The target is a peroxiredoxin family protein from an Armatimonadota bacterium. Its sequence, which may be one domain of the protein, is: MAALEPGSKAPDFALTATDGSTYRLSDLVKNGPVVLFFYKRECPVCQMAAPFMQKFEDAYSGSGFSILGIAQNEKEETIAFAREHGITFPVLLDSNGYKVSKAYGLTAVPTTFLVDSSGTIRHTVVSWSRPGLNAVSEAVAQLTQKPVVPISVEGDGAPDFRPG

The starting design is a 72-residue minibinder: DSNGRGGMSKEEKIEAYEEQLKFLRKMIKKYRKLIKESKDNPEKRKKYIDDLEMVIGWYESLKEEYEELLRQ

The predicted pose of the binder on its target:
Amino acid sequence: MAALEPGSKAPDFALTATDGSTYRLSDLVKNGPVVLFFYKRECPVCQMAAPFMQKFEDAYSGSGFSILGIAQNEKEETIAFAREHGITFPVLLDSNGYKVSKAYGLTAVPTTFLVDSSGTIRHTVVSWSRPGLNAVSEAVAQLTQKPVVPISVEGDGAPDFRPG
Amino acid sequence: DSNGRGGMSKEEKIEAYEEQLKFLRKMIKKYRKLIKESKDNPEKRKKYIDDLEMVIGWYESLKEEYEELLRQ
Repeated sequence: MAALEPGSKAPDFALTATDGSTYRLSDLVKNGPVVLFFYKRECPVCQMAAPFMQKFEDAYSGSGFSILGIAQNEKEETIAFAREHGITFPVLLDSNGYKVSKAYGLTAVPTTFLVDSSGTIRHTVVSWSRPGLNAVSEAVAQLTQKPVVPISVEGDGAPDFRPG
Repeated sequence: DSNGRGGMSKEEKIEAYEEQLKFLRKMIKKYRKLIKESKDNPEKRKKYIDDLEMVIGWYESLKEEYEELLRQ
């Protein structure tokens, strides 16, 4: 199995967030680009990545852009993880059979996808990669006509790469 | 490099892979134990079996990457 590559159509889904709201990818992309952050709370690389992923929300929300967490944990664990790591973007639950994670071909967590407004995957970042996530941020900045905000810079405590 | 993994030496990459493989082996052991301990709760047991299958897949994928790195 391999994570879906850039150029692939993003499989549509509808999942329930921790607050009970339902999110459908095909609806969100009509408003702008969507970052999907797939994670499992037990993974130390996910724990490290989570506060960095919040920078997408802080930098780009309010211009049609969305970032969604896609969590492989149950509701209460997912609420606790978000609180612990400072996540304020919506987190959707894929815990019942991991259907969306499987459709996206996950081979590791964390895995991040950028989906553009045509529903096409533009970037796939498997594991933690500073240059990979910064490239996603550059693409989001361009698509939203906002100043680019790096997700991670040298000296911030994160490595260039960490396999998940 | 072009895969966004630049800035690390081969030796640093090997160490990172070895650390994560060790972690994944611990998770496999944990889920096997949870499956045994949940034999009287079929819903919980099914969820742990799903977890174990995912983590085994992640481990095998990462091990393949690690072995390829060693051959370089």

The site is mostly loops. The binder's first helix lies against target Cys43 and Pro44 and the target's C-terminal tail, Phe161 to Gly164. Its second helix faces target Lys40, Gln72, Glu74, Tyr98 and the stretch from Thr107 to Val109. Every structure and binding outcome here comes from computation, with nothing measured. Each candidate is made from the incumbent, the best design so far, and compared with it.

## Candidate 1

Tyr31Gln/Met54Leu/Trp58Ser is predicted to be very harmful. In the incumbent, Trp58 on the second helix lies against target Lys40, Gln72 and Thr107 to Val109, Met54 rests on target Tyr98, and Tyr31 grazes target Lys40 and Glu42. The variant cannot be placed reliably. Trading a broad ring for a tiny serine is the obvious suspect, though the other substitutions may contribute.

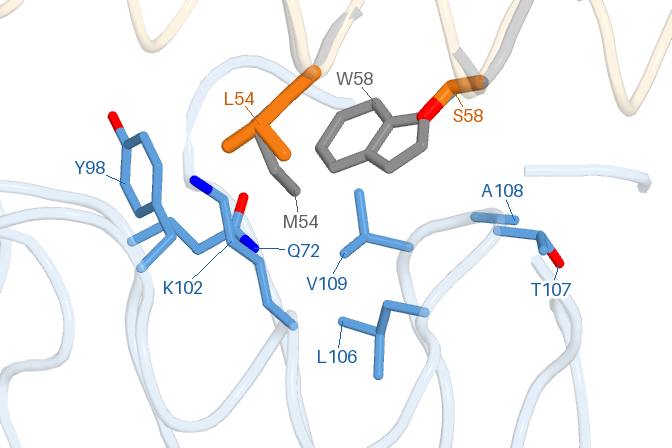
Trp58Ser and Met54Leu overlaid on the earlier pose near target Gln72, Tyr98 and Thr107 to Val109, with old side chains gray, new ones orange and target residues blue. Throughout, dashed lines are the polar contacts of just the one model drawn; the description keeps to bonds found in a majority of the models.

## Candidate 2

With Arg5Glu/Leu24Ile/Tyr31Leu, predicted binding is weaker. Arg5, in the binder's N-terminal loop, lies against target Phe161, and glutamate loses that contact. On the first helix, Leu31 gives up tyrosine's light touch on target Lys40 and Glu42, while Ile24 gains only a marginal one with target Gly164. The losses plausibly outweigh the gain.

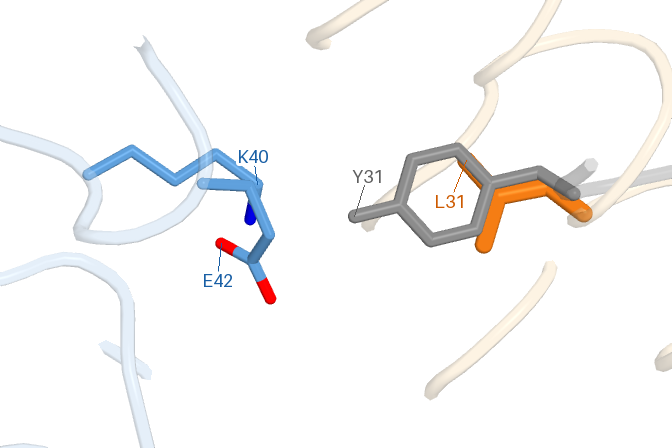
Tyr31Leu beside target Lys40 and Glu42.

## Candidate 3

Phe23Met alone is expected to reduce affinity. The phenylalanine, on the first helix, covers target Cys43 and Pro44. Methionine keeps only Pro44, and the binder settles in a different position. Both side chains are hydrophobic, so this patch probably prefers a flat, rigid ring to a flexible chain.

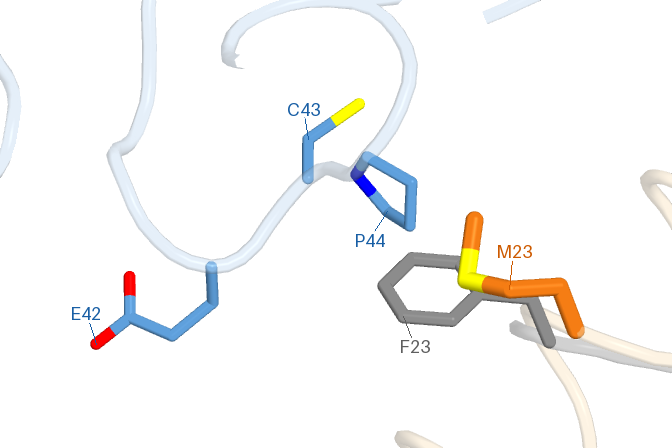
Phe23Met next to target Glu42, Cys43 and Pro44.

## Candidate 4

The predicted effect of Met8Phe/Phe23Ile/Met54Glu is strongly negative. No dependable complex emerges. Three hydrophobic contacts are altered at once: Met8 in the binder's loop with target Phe161, Phe23 with target Cys43 and Pro44, and Met54 with target Tyr98. Losing the ring at 23 fits the previous result, but a charge against Tyr98 could also be costly.

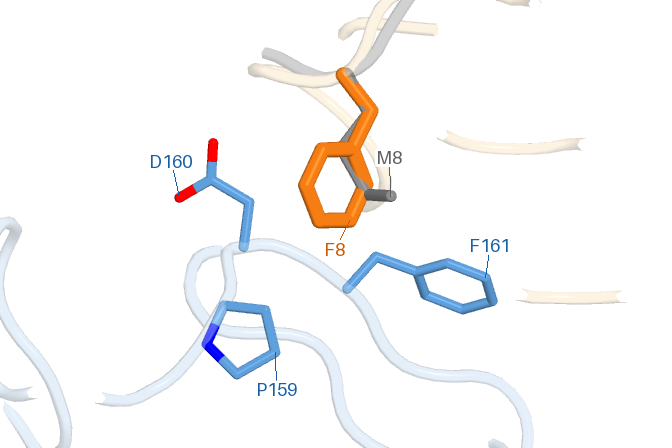
Met8Phe near target Pro159, Asp160 and Phe161.

## Candidate 5

Arg5Met/Met8Lys/Lys47Glu/Ser61Asp makes the modelled interaction much weaker. The binder moves, and none of the new side chains keeps a lasting contact. Positions 5 and 8 leave target Phe161, and position 61 stops brushing target Thr107. On the second helix, Lys47 had a salt bridge to target Glu74, which a glutamate would be likely to repel.

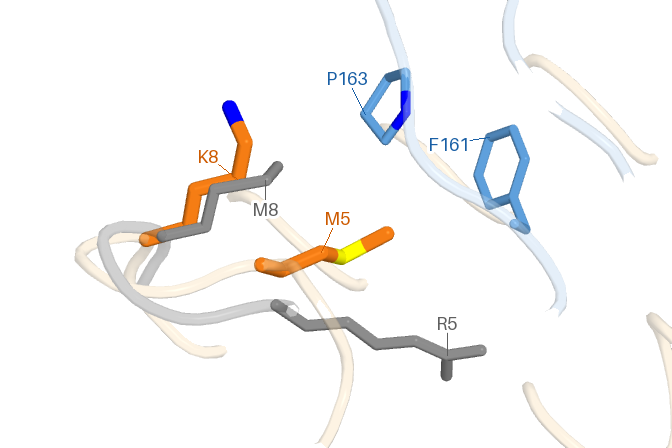
Met8Lys and Arg5Met near target Phe161 and Pro163, with the old binder overlaid on the new pose.

## Candidate 6

Asp1Ser/Asn3Leu/Arg5Tyr is predicted to be helpful, and it becomes the incumbent. The contacts do not explain why. Asn3's faint touch on target Ser129 and Arg5's contact with target Phe161 both disappear, and none of the new loop residues engages the target consistently. Evidently this design can do without the arginine.

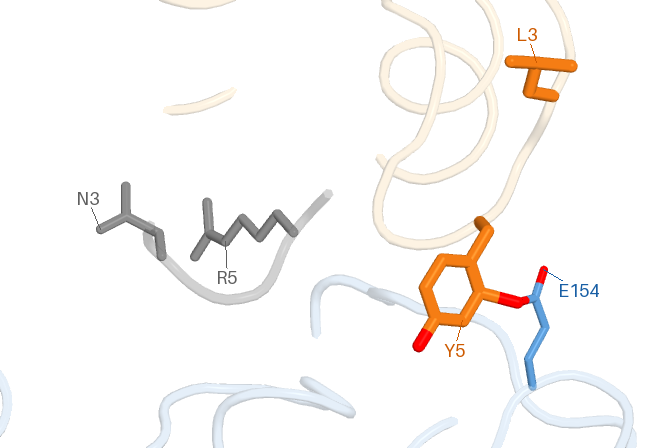
Arg5Tyr and Asn3Leu with target Glu154, the old binder superimposed on the new pose.

## Candidate 7

Predicted binding is weaker after Gly4Asn. Neither the incumbent's glycine nor the asparagine has a persistent target contact, so the interface offers no explanation. Glycine allows unusual backbone angles, but a simple need for flexibility in this loop would be only a guess.

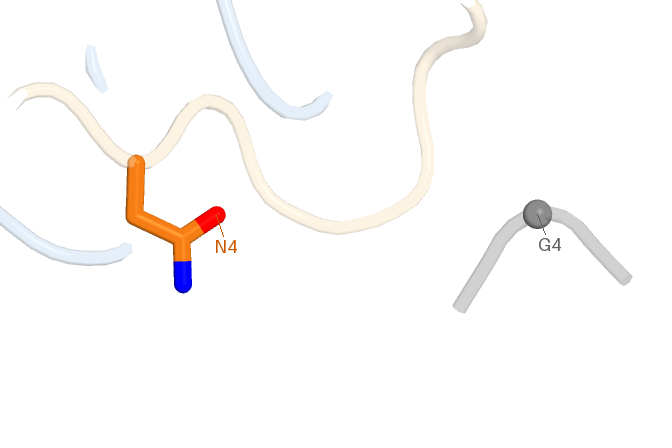
Gly4Asn with the old binder overlaid on the new pose and no target residue near enough to draw.

## Candidate 8

Tyr17Glu/Gln20Arg/Phe23Asp/Leu62Phe is expected to reduce affinity sharply. Two aromatics on the first helix become acids: Glu17 loses target Phe161 and Pro163, and Asp23 leaves target Glu42 to Pro44, merely skimming Val45 and Arg162. Arg20 adds target Pro163 to its Gly164 contact, while Phe62 trades a light touch on the tail for one on target Thr107.

The binder repositions, gaining contacts around target Glu42 and Cys43 but losing second-helix contacts with target Gln72, Tyr98 and Lys102. Carboxylates are probably poor replacements for rings on these nonpolar surfaces.

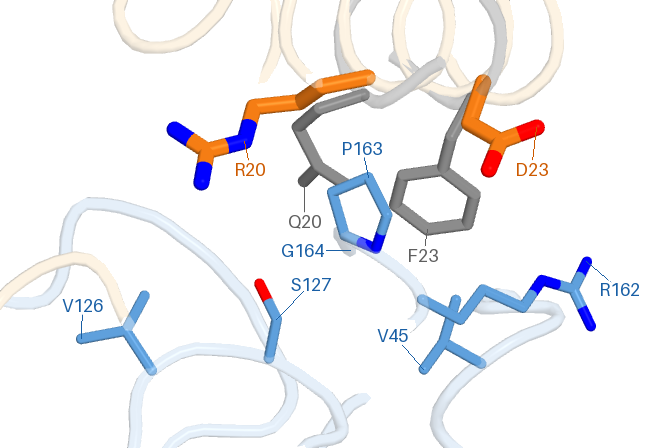
Gln20Arg and Phe23Asp near target Val45 and Arg162 to Gly164, with the old binder overlaid on the new pose.

## Candidate 9

Asp50Met is predicted to be harmless, with no clear benefit, so the incumbent stays. The aspartate on the second helix rests against target Tyr98. Methionine does the same and also reaches target Gly97. The charge here appears dispensable, and the extra contact brings no evident reward.

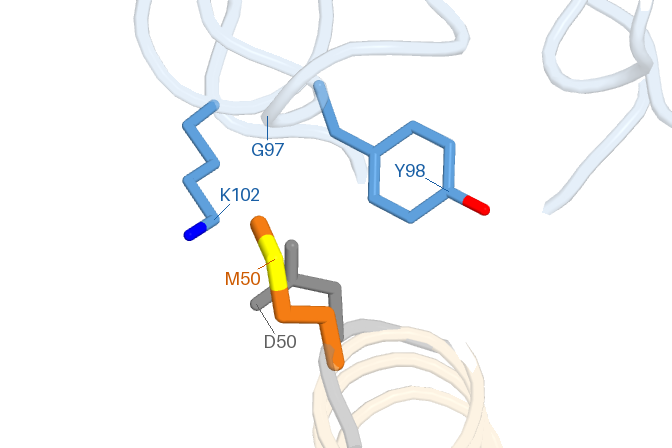
Asp50Met beside target Gly97, Tyr98 and Lys102.

## Candidate 10

Under Tyr5Trp/Gln20Ile/Tyr31Phe, the modelled interaction gets far weaker. The variant has no trustworthy placement. Of the replaced residues, only Gln20 sits firmly on the target, against its terminal Gly164. Tyr31 is peripheral and Tyr5 has no regular contact. A branched, nonpolar isoleucine may suit the chain end poorly, but it is not tested alone.

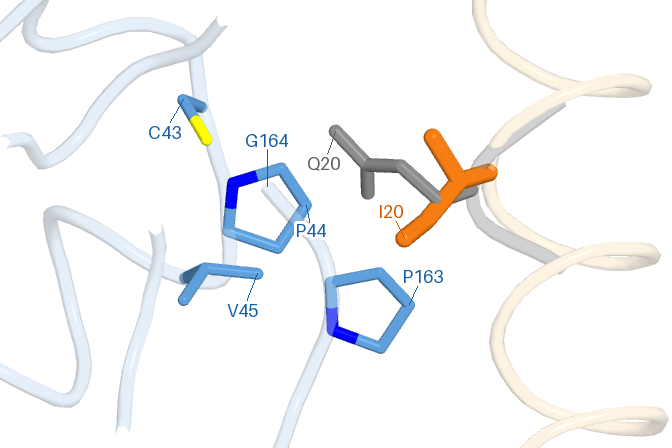
Gln20Ile overlaid on the earlier pose, among target Cys43 to Val45, Pro163 and Gly164.

## Candidate 11

Lys47Arg is predicted to be severely harmful. The lysine lies against target Glu74 and forms a salt bridge with it, whereas the arginine variant yields no credible complex. Since the positive charge is retained, charge alone seems insufficient. The bulkier, flat guanidinium group may fit badly, though no reliable structure confirms that.

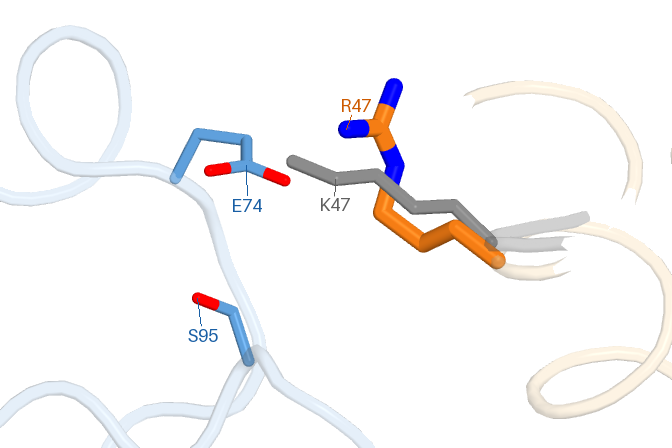
Lys47Arg overlaid on the earlier pose beside target Glu74 and Ser95.

## Candidate 12

Tyr5Ile/Tyr31Phe/Asp51Leu/Leu62Tyr has a large negative predicted effect. Again the binding mode is uncertain. Asp51, on the second helix, makes a salt bridge to target Lys40 and a hydrogen bond to target Tyr98, and leucine can make neither. That is the likeliest cause, although the other positions, which touch the target lightly at most, cannot be cleared.

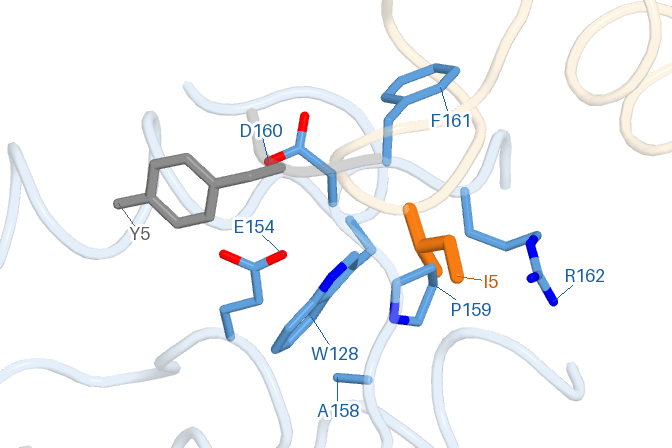
Tyr5Ile overlaid on the earlier pose near target Trp128, Glu154 and Ala158 to Arg162.

## Candidate 13

Trp58Tyr is expected to enhance affinity greatly, and it is carried forward. Tyrosine keeps tryptophan's contacts with target Thr107, Ala108 and Val109, gives up Lys40 and adds Leu106. It also forms a hydrogen bond to target Gln72, which tryptophan only leaned against. The pocket seems to reward a ring that combines nonpolar contact with a well-placed polar group.

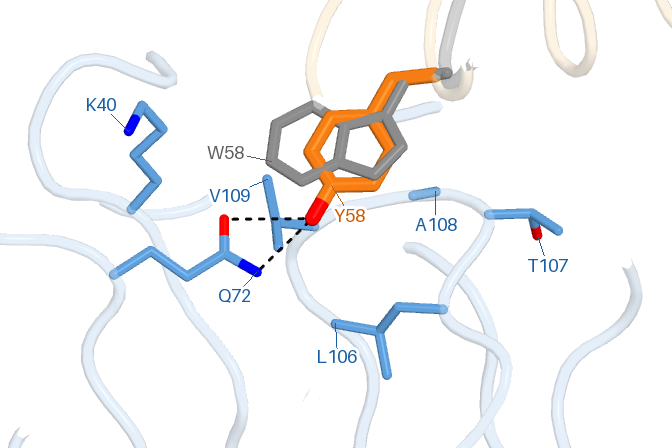
Trp58Tyr among target Lys40, Gln72 and Leu106 to Val109.

## Candidate 14

Predicted binding is much weaker with Ala16Ser/Phe23Val/Asp51Met/Ser61Lys. No convincing arrangement is found. The substitutions remove the ring over target Glu42 to Pro44 and the carboxylate that links target Lys40 and Tyr98. They also put a hydroxyl against target Pro163 and a long, charged chain against target Thr107. Any of these could hurt.

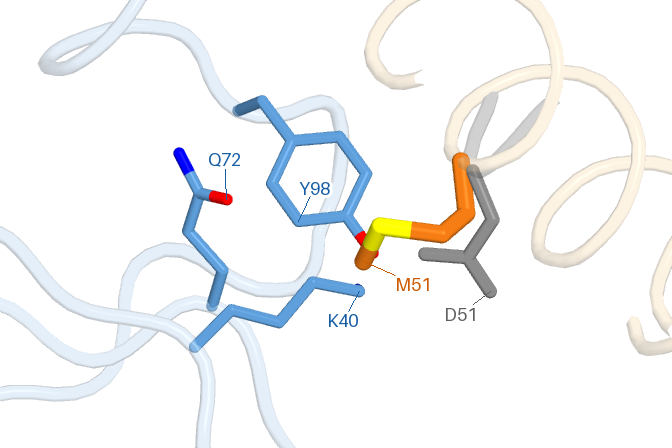
Asp51Met overlaid on the earlier pose near target Lys40, Gln72 and Tyr98.

## Candidate 15

The modelled interaction gets stronger with Tyr17Phe/Met27Glu/Gly57Ile/Ser61Ala, making it the new incumbent. Phe17 keeps target Phe161 and Pro163, so that contact needs no hydroxyl. Glu27 has less contact with target Glu42 than methionine had. Ala61 stays against target Thr107, and Ile57 lightly touches Leu106 as well as Thr107.

The contacts change little. Replacing glycine and serine may stabilize the second helix and make its face less polar, but no single substitution can take the credit.

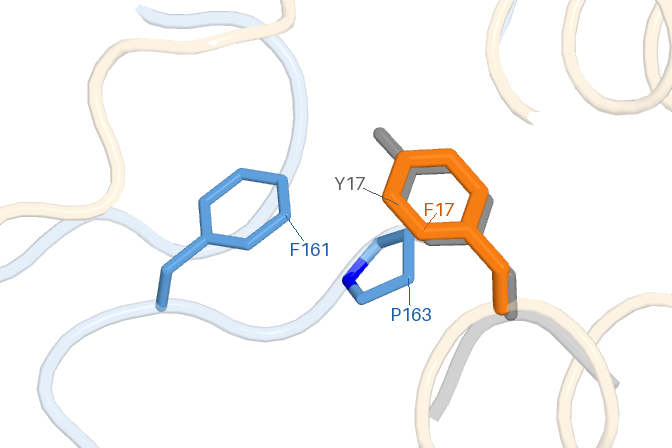
Tyr17Phe against target Phe161 and Pro163.

## Candidate 16

Gly4Asp leaves predicted binding essentially unchanged and is not kept. Unlike the glycine, Asp4 makes a backbone hydrogen bond to target Ser129 and rests on Pro131. Binder Leu3 also meets target Val126 and Phe161, and binder Gly7 forms a backbone hydrogen bond to target Asp160. Fixing a mobile loop in place may cost as much as these contacts return. Unlike the earlier asparagine, this replacement is tolerated, so glycine is not strictly required.

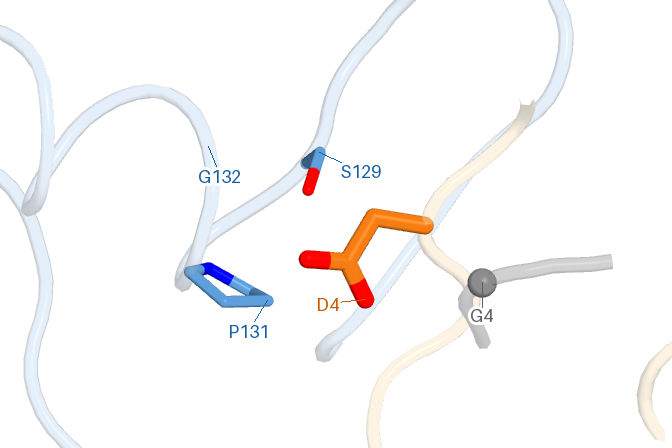
Gly4Asp near target Ser129, Pro131 and Gly132.

## Candidate 17

Tyr5Arg/Met54Trp/Tyr58Trp/Lys63Glu has a neutral predicted effect, and the incumbent stands. Met54 rested on target Tyr98 and Lys102. Trp54 keeps Tyr98 and takes over Tyr58's role, hydrogen bonding to target Gln72 and covering Leu106 to Val109. Trp58 retains target Ala108 and Val109, reaches Cys43 and Gly164, and hydrogen bonds to the Gly164 backbone, as binder Gln20 now does too.

Against that, binder Glu53 loses its salt bridge to target Lys102, binder Leu62 leaves target Pro163, and binder Glu27 comes close to the like-charged target Glu42. Position 5 stays marginal and 63 has no lasting contact. The gains and losses appear to cancel.

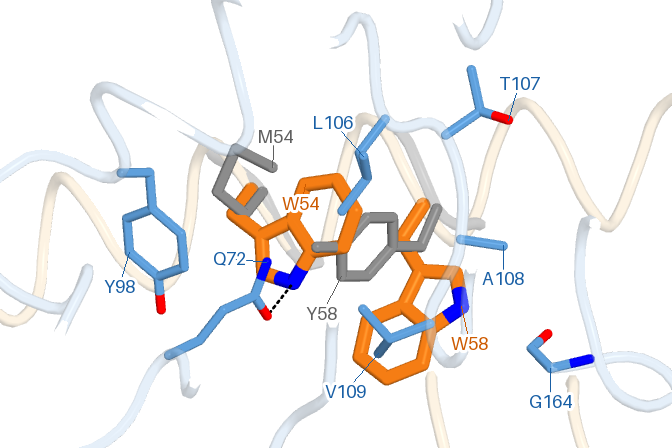
Tyr58Trp and Met54Trp around target Gln72, Tyr98, Leu106 to Val109 and Gly164.

## What the predictions favor

The best design overall is candidate 15, which combines Asp1Ser/Asn3Leu/Arg5Tyr, Trp58Tyr and Tyr17Phe/Met27Glu/Gly57Ile/Ser61Ala. Its predicted binding is far stronger than the starting design's, and its interface is modelled with confidence.

Its sequence is: SSLGYGGMSKEEKIEAFEEQLKFLRKEIKKYRKLIKESKDNPEKRKKYIDDLEMVIIYYEALKEEYEELLRQ

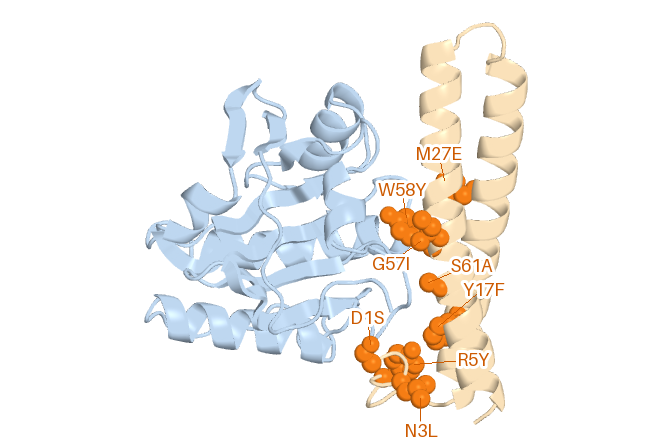
The final complex, with the target pale blue, the binder pale orange and side chains that differ from the start as orange spheres.

The predictions favor an aromatic side chain that covers target Leu106 to Val109 and hydrogen bonds to Gln72. Binder Tyr58 supplies this best among the single substitutions, and Trp54 can fill the role in a rearranged interface. Single substitutions also support Phe23 over target Glu42 to Pro44 and lysine specifically at 47, facing target Glu74.

Evidence from combined substitutions favors Asp51 between target Lys40 and Tyr98, an aromatic at 17 against target Phe161 and Pro163, and a small residue at 61 against target Thr107. Binder Met8, Ala16, Gln20 and Leu62 complete the contact with the target's tail, while Glu53 and Met54 meet target Lys102. Position 50 accepts either aspartate or methionine.

Avoid methionine at 23 and arginine at 47, and be wary of acids in place of the interface rings, nonpolar residues at 51 and charges at 61. Every variant that replaces Tyr31 is also predicted to bind more weakly, though none changes it alone. Extra contacts at position 50 or along the N-terminal loop bring no predicted gain by themselves.